The surface at stake is a polar, partly charged patch of the target. One side is a turn running from G12 and G13 through Y14, H16, Q17 and D18. Beside it lie helical residues: A21, V22 and H23, then D32, T36 and R40. Acids, a base, an aromatic ring and exposed glycine backbone sit close together, so a binder has to match several kinds of chemistry at once.

The target is a CdiI immunity protein domain-containing protein from Roseospira, possibly shown here as a single domain. CdiI proteins protect bacteria from toxins delivered by neighboring cells.

Target sequence: MAAFPHLDQLFGGYLHQDFDAVHGSFEEAVADFARTDPSRVEPLRQEMTRFLAHYGADADAEYTRRYGGDIALAAPDETAAALFGEIDALLVAAR

The binder is a nanobody, a single antibody domain that reaches its target mainly through three loops, CDR1 to CDR3. Residues are numbered sequentially along each chain, not by an antibody scheme.

Starting binder sequence: QVQLQESGGGLVQPGGSLRLSCAASGTPLSSWTKGWYRQAPGKERELVASINVDPLLRYAESVEGRFTISRDNVKNTLYLQMNSLKPEDTAMYYCRDGPTNSWGQGTQVTVSS

This is the structural model for those sequences.
């Protein structure tokens, strides 16, 4: 099984079920991840790209298997690619 | 199965201190986000303090500077050191593991003259 340690850190430590209470918002949780250790921002961005490329059509199912207990893809049209795109934009803005 | 058990609550005078403990099993405290919540009579449960894997420490504004969250990864125990306690800190205090949506049974803290 392919490894994505920075995705694991993001969802386990920041984008978990309590992110709103702890960080105030989804956006601030991502910002806190980036500010706590800026050196992991680029590796995380690369992992999101590799995850989508590796799983292709299976990306949403694999996202849900790994991280759906933390942040679920809520609507039928919500995809891992769209969510990762939003996270990517937030990481760039927090630089 | 995650199990969390709080202890260390009690009755204390204003300005006093207490140290709460949360013994955890089934989850390493160093691996995910853990926290302390409290619920006062007639109020909603609120976050008091949290600690994650990095660690990142976060505190409610009402307790910052007075309370300190910490963990002992060998004993798998989460702590809340509460100093300069005020009557408004009176509440049931709960330990929580966010990723597993787990709560302890709670320990009562009462601050009264």
């Amino acid at each position: 099984m392919a490894a994505f340690p920075h995705l694991d850190q993001l969802f386990g430590g920041y984008l978990h079920q309590d992110f709103d209470a702890v960080h105030g918002s989804f956006e601030e949780a991502v910002a806190d991840f980036a500010r706590t250790d800026p050196s992991r921002v680029e590796p995380l961005r690369q992992e999101m790209t590799r995850f989508l490329a590796h799983y292709g059509a299976d990306a949403d199912a694999e996202y849900t298997r790994r991280y759906g207990g933390d942040i679920a893809l809520a609507a039928p049209d919500e995809t891992a690619a769209a969510l990762f795109g939003e996270i990517d934009a937030l990481l760039v803005a927090a630089r | 199965q995650v199990q969390l058990q709080e202890s260390g609550g009690g009755l204390v005078q204003p300005g006093g201190s207490l140290r709460l403990s949360c013994a955890a099993s089934g989850t390493p405290l160093s691996s995910w986000t853990k926290g302390w919540y409290r619920q006062a009579p007639g109020k909603e449960r609120e976050l008091v303090a949290s600690i994650n894997v990095d660690p990142l420490l976060r505190y409610a504004e009402s307790v910052e500077g007075r309370f300190t969250i910490s963990r002992d990864n060998v004993k798998n125990t989460l702590y809340l050191q509460m100093n300069s306690l005020k009557p408004e800190d009176t509440a049931m205090y709960y330990c929580r593991d966010g990723p597993t949506n787990s709560w302890g049974q709670g320990t009562q803290v009462t601050v009264s003259s």

Everything below is computed, not measured: the complexes are predicted structures, and each verdict on binding comes from scoring those predictions. Each trial is compared with the baseline, the best design so far.

## Trial 1: L56E + R58L

What happens when a charge moves along CDR2? In the starting design, the binder's L56 packs against the target's Y14 and D32, while R58 packs on V22 and forms a salt bridge with D32. The substitutions put an acid at 56 and a greasy side chain at 58.

Result: the pair is predicted to destabilize the complex severely, so the baseline stays. The model gives no pose reliable enough to show new contacts. A likely reason is charge: the pair removes D32's positive partner and adds a negative side chain nearby.

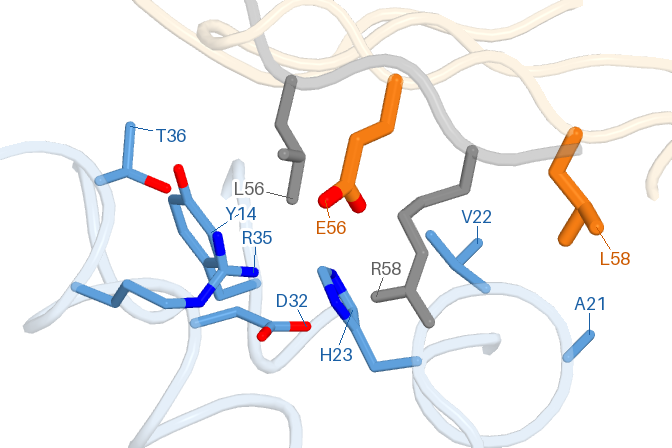
L56E + R58L near target residues Y14, V22 and D32, with the old side chains gray, the new ones orange and the target's residues blue. Each close-up shows one of several predicted models, with close polar atoms joined by dashes; only those that persist from model to model count as bonds in the text.

## Trial 2: T33V

Does CDR1 need a hydroxyl at position 33? The binder's T33 hydrogen-bonds to the backbone of the target's G12 and G13 and to H16, and also packs on H16. Valine is similar in size but cannot make those side-chain hydrogen bonds.

Result: T33V is superior by the score and joins the baseline. V33 keeps only the packing on H16. The listed contacts do not explain the gain, since hydrogen bonds vanish and nothing visible replaces them.

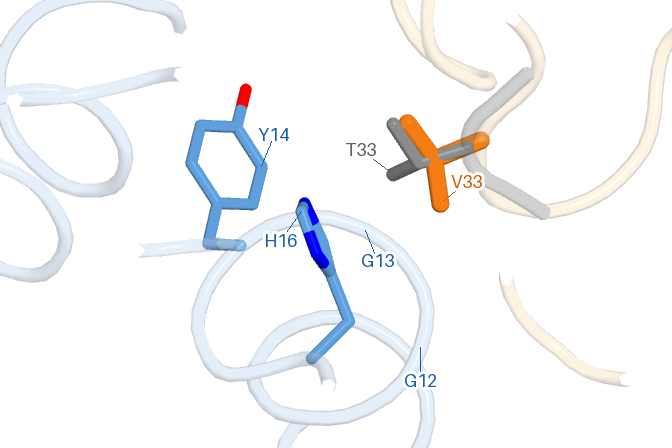
T33V beside target residues G12, G13 and H16.

## Trial 3: R58G

How much does the arginine at 58 contribute? In the current baseline, the binder's R58 packs on V22, hydrogen-bonds to H23 and pairs with D32. Glycine removes the whole side chain.

Result: the substitution is inferior by the score, and R58 is retained. G58 makes no lasting contact with the target. The loss probably reflects the missing positive charge opposite D32, along with the lost packing.

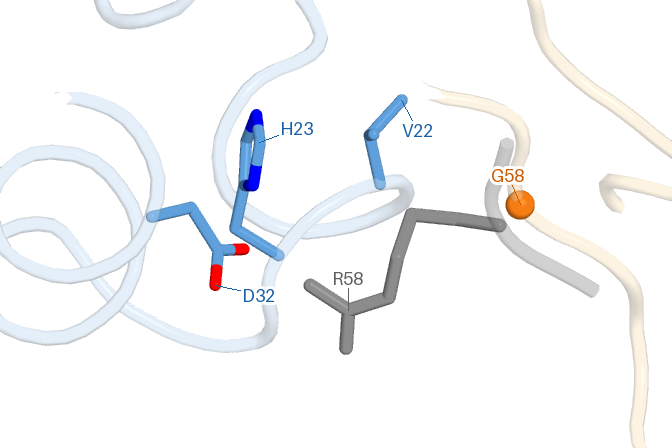
R58G beside target residues V22, H23 and D32.

## Trial 4: N52W

Could a large aromatic ring do more than a small amide in the middle of CDR2? The binder's N52 hydrogen-bonds to the backbone of G13 and to Y14, and packs on G13.

Result: N52W is predicted to destabilize the complex by a wide margin, and the baseline is unchanged. No trustworthy pose emerges, so the new contacts are unknown. Tryptophan is much bulkier than asparagine and lacks its amide, which plausibly costs the polar contacts with G13 and Y14.

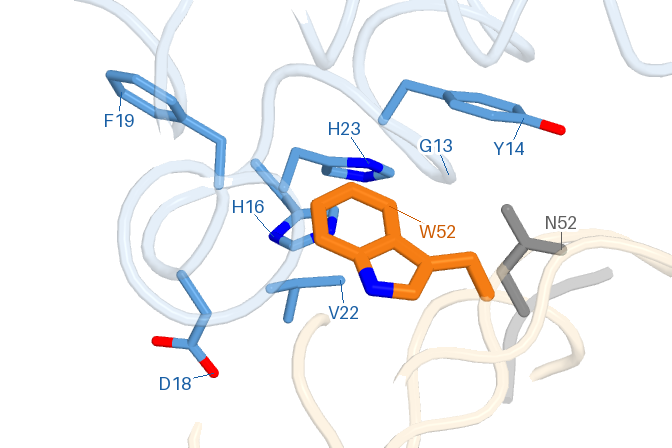
N52W laid onto the earlier design's pose, near target residues G13, Y14 and H16.

## Trial 5: L56F + G98V

Can two loops offer more nonpolar surface together? The binder's L56 packs on Y14 and D32. In CDR3, G98 only grazes Q17 and D18. The first substitution brings in an aromatic ring, the second a small branched side chain.

Result: the pair is superior by the score, and both substitutions are carried forward. F56 now packs on H23 as well as Y14 and D32; V98 packs on H16, and its backbone hydrogen-bonds to Q17. Some contacts elsewhere shift, including the loss of S50's packing on V22. The added nonpolar surface likely helps, but the trial cannot divide the credit.

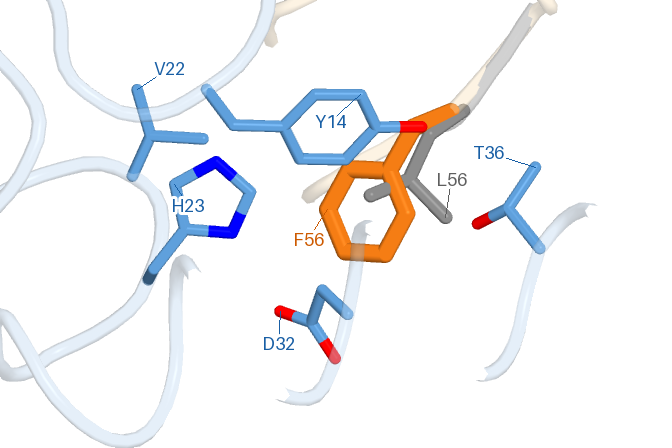
L56F near target residues Y14, H23 and D32.

## Trial 6: D54T + R58H

Are both charged residues in CDR2 replaceable by milder ones? The binder's D54 forms a salt bridge with R40, hydrogen-bonds to Y14 and packs on Y14 and T36. R58 packs on V22 and hydrogen-bonds to its backbone.

Result: the double substitution is far inferior by the score and is dropped. The prediction offers no dependable view of T54 or H58. Threonine has no charge to pair with R40, a plausible part of the problem, though the two changes were not separated.

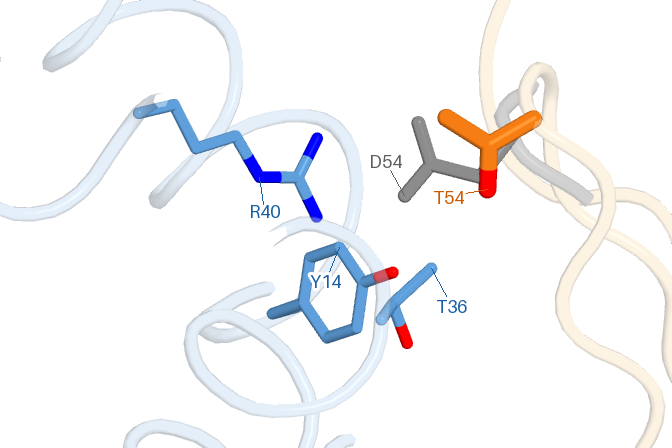
D54T laid onto the earlier design's pose, near target residues Y14, T36 and R40.

## Trial 7: N52Y + R58E

Would a ring that carries a hydroxyl suit position 52, with an acid at 58? The binder's N52 hydrogen-bonds to G13's backbone and to Y14, also packing on Y14. R58 again contacts V22 and its backbone.

Result: the complex is predicted to be strongly destabilized, leaving the baseline as it was. The interface cannot be read with confidence. Reversing the charge at 58, close to the target's D32, is a likely source of trouble, but the tyrosine may contribute too.

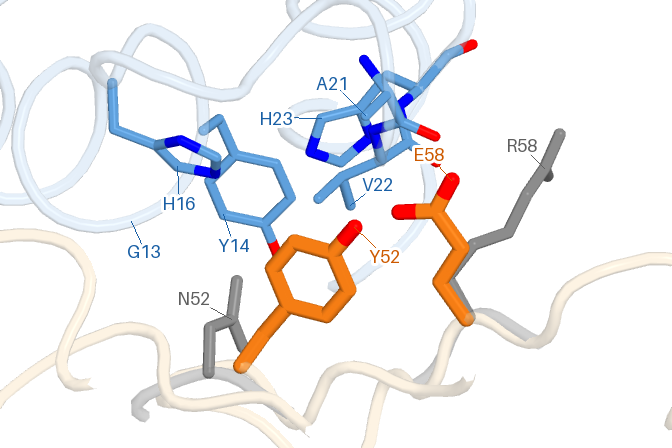
N52Y + R58E laid onto the earlier design's pose, near target residues G13, Y14 and V22.

## Trial 8: R58W + R96Y

Can aromatic side chains stand in for two arginines? The binder's R58 packs on V22 and hydrogen-bonds to its backbone, while R96 in CDR3 forms a salt bridge with D18.

Result: this pair is much inferior by the score, and both arginines stay. No pose is firm enough to reveal what W58 and Y96 touch. Both substitutions remove positive charge from a surface that presents acids, which may explain the penalty without showing which matters more.

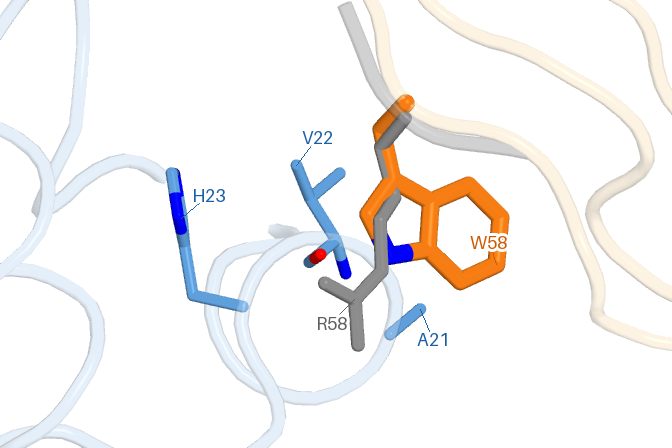
R58W laid onto the earlier design's pose, near target residues A21, V22 and H23.

## Trial 9: L57I + N101R

What if CDR3 gains a longer, charged side chain while CDR2 gets a near-equivalent swap? The binder's L57 has no lasting target contact, and N101 only brushes Q17.

Result: the pair is predicted to stabilize the complex by a large margin, and both substitutions enter the baseline. I57 still touches nothing on the target. R101 packs on Q17, hydrogen-bonds to it and also reaches the backbone of G69. Arginine's greater length and polarity plausibly account for this, though L57I was not tested separately.

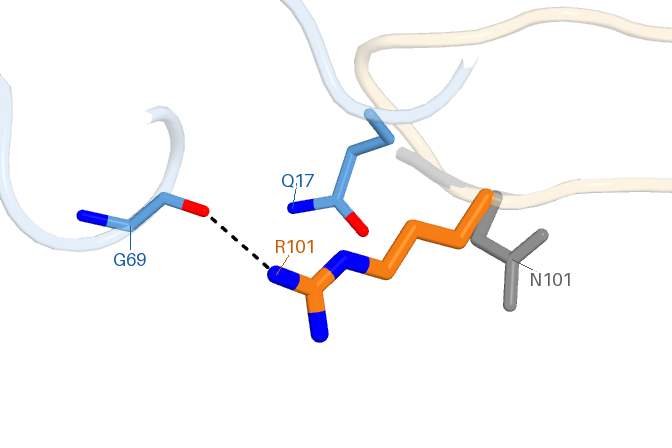
N101R near target residues Q17 and G69.

## Trial 10: D54F + R96H

Does position 54 accept a nonpolar ring, and position 96 a smaller basic residue? The binder's D54 pairs with R40 and also contacts Y14 and T36; R96 pairs with D18.

Result: the combination is predicted to be heavily destabilizing, so neither change is kept. The new contacts cannot be resolved. Phenylalanine cannot supply the negative charge that faces R40, a probable contributor, while the effect of R96H remains unseparated.

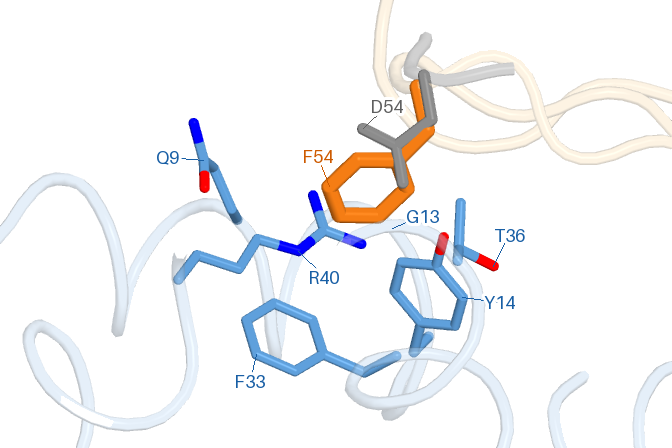
D54F laid onto the earlier design's pose, near target residues Y14, T36 and R40.

## Trial 11: S50R

Is there room for a long, charged side chain at position 50? The binder's S50 is small and packs on the target's V22.

Result: S50R is inferior by the score, and by a great deal; serine remains. The model does not settle on a credible arrangement for R50. Arginine's bulk and charge are probably a poor match for the space beside nonpolar V22.

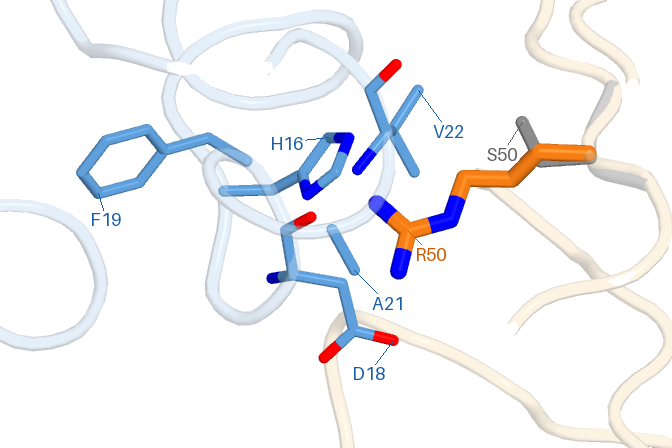
S50R laid onto the earlier design's pose, near target residues A21 and V22.

## Trial 12: F56Y + R58F

Can a hydroxyl on the ring at 56 make up for an uncharged ring at 58? The binder's F56 packs on Y14, H23 and D32. R58 packs on V22, hydrogen-bonds to its backbone and forms a salt bridge with D32.

Result: the complex is predicted to be greatly destabilized, and the baseline holds. Y56 gains a hydrogen bond to D32 and packing on V22, yet F58 keeps only the packing on V22. R101 also loses its hydrogen bond to Q17. The new polar contact apparently does not replace the arginine's charge.

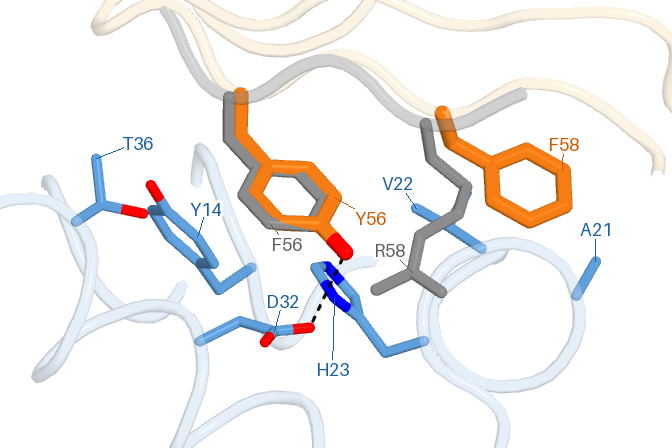
F56Y + R58F near target residues Y14, V22 and D32.

## Trial 13: F56Y + R58S

What if the same tyrosine is paired with a small polar residue instead? The starting contacts are the same: F56 against Y14, H23 and D32, and R58 bound to V22 and D32.

Result: the pair is inferior by the score, though less drastically than the previous one, and is not adopted. Y56 hydrogen-bonds to D32, and S58 retains a hydrogen bond to V22's backbone. The salt bridge and the packing on V22 disappear. Losing the positive charge again fits the outcome, but F56Y alone remains untested.

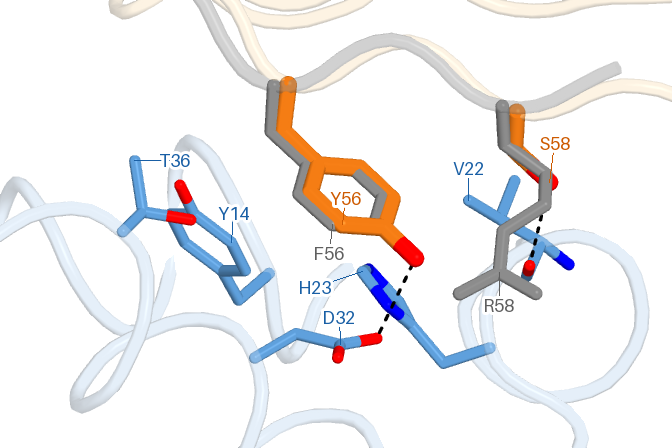
F56Y + R58S near target residues Y14, V22 and D32.

## Trial 14: R101S

How much depends on the arginine now at 101? This binder residue packs on Q17, hydrogen-bonds to it and reaches G69's backbone. Serine is polar but much shorter.

Result: R101S is predicted to destabilize the complex, and R101 stays. S101 merely skims Q17, although V98's backbone gains a hydrogen bond to that residue. The short side chain probably cannot replace the arginine's contacts.

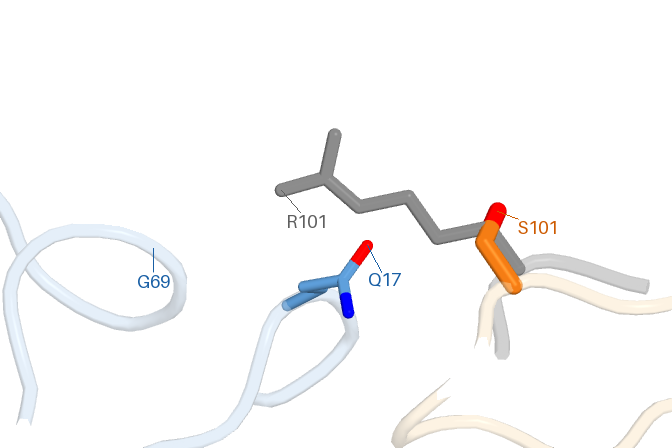
R101S near target residues Q17 and G69.

## Trial 15: N52F + R58N

Does a nonpolar ring at 52 work if 58 becomes an amide? The binder's N52 hydrogen-bonds to G13's backbone and to Y14; R58 contacts V22 and pairs with D32.

Result: the double substitution is vastly inferior by the score, and the baseline stands. Its contacts are too uncertain to describe. Phenylalanine cannot make the side-chain hydrogen bonds of N52, and asparagine has no charge for D32, so either loss could matter.

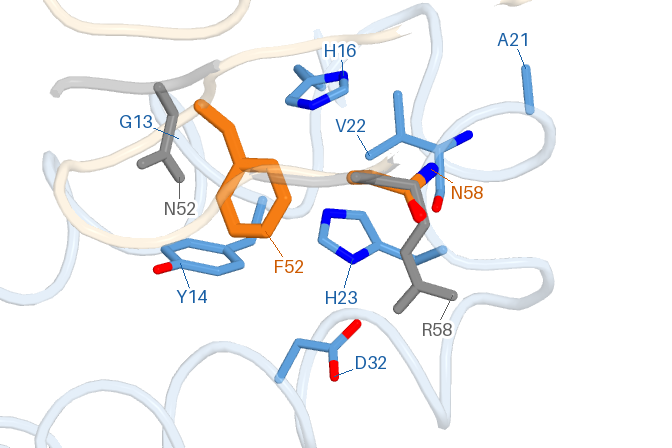
N52F + R58N laid onto the earlier design's pose, near target residues G13, Y14, V22 and D32.

## Trial 16: W32R + N52L

Can CDR1 exchange its tryptophan for a positive charge while 52 turns nonpolar? The binder's W32 packs on D8, Q9 and G12, and N52 keeps its hydrogen bonds to G13's backbone and Y14.

Result: the pair is predicted to destabilize the complex profoundly, and neither substitution is kept. No convincing pose shows where R32 or L52 would go. Losing the broad aromatic surface at 32 and the amide at 52 may both contribute.

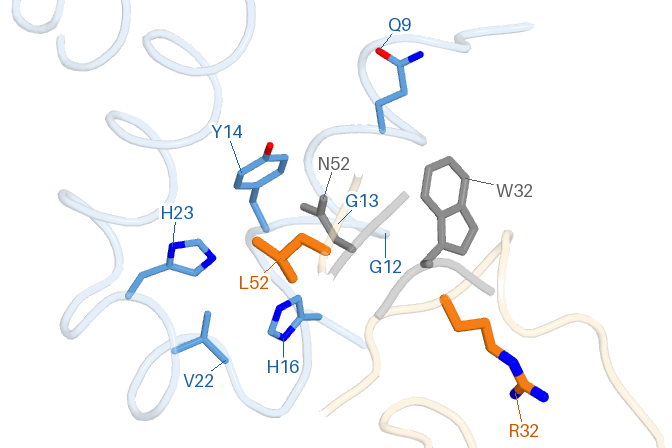
W32R + N52L laid onto the earlier design's pose, near target residues Q9, G12, G13 and Y14.

## The best design

The best design combines T33V, L56F, L57I, G98V and N101R, and is far superior to the starting design by the score.

Final binder sequence: QVQLQESGGGLVQPGGSLRLSCAASGTPLSSWVKGWYRQAPGKERELVASINVDPFIRYAESVEGRFTISRDNVKNTLYLQMNSLKPEDTAMYYCRDVPTRSWGQGTQVTVSS

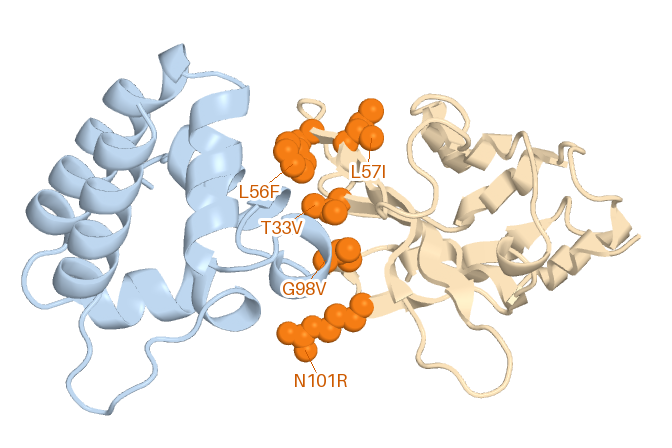
The whole final complex, with the target pale blue, the binder pale orange and the side chains that differ from the start shown as orange spheres.

## What this target wants from a binder

The predictions favor charge matching across CDR2 and CDR3. Position 58 calls for arginine, facing D32 and V22: glycine alone scores worse, and every other replacement tried there belongs to a losing pair. Keeping an acid at 54 for R40 and arginine at 96 for D18 is also favored, though those positions were changed only in combinations.

Position 52 wants a compact amide for G13's backbone and Y14. Tryptophan fails there alone, and the other replacements fail in company. Position 50 should stay small, since arginine is strongly disfavored.

Nonpolar surface helps in selected places. Valine is favored at 33, although the contacts do not say why. Phenylalanine at 56 and valine at 98 arrived together, so their shares are unknown. Tryptophan at 32 looks worth keeping, with the same caution about paired changes.

At 101, a long, polar arginine that reaches Q17 and G69 is favored, and its replacement by serine supports that. The choices to avoid are acids near D32, bulk at 50 or 52, and trading a charged partner for a merely greasy one.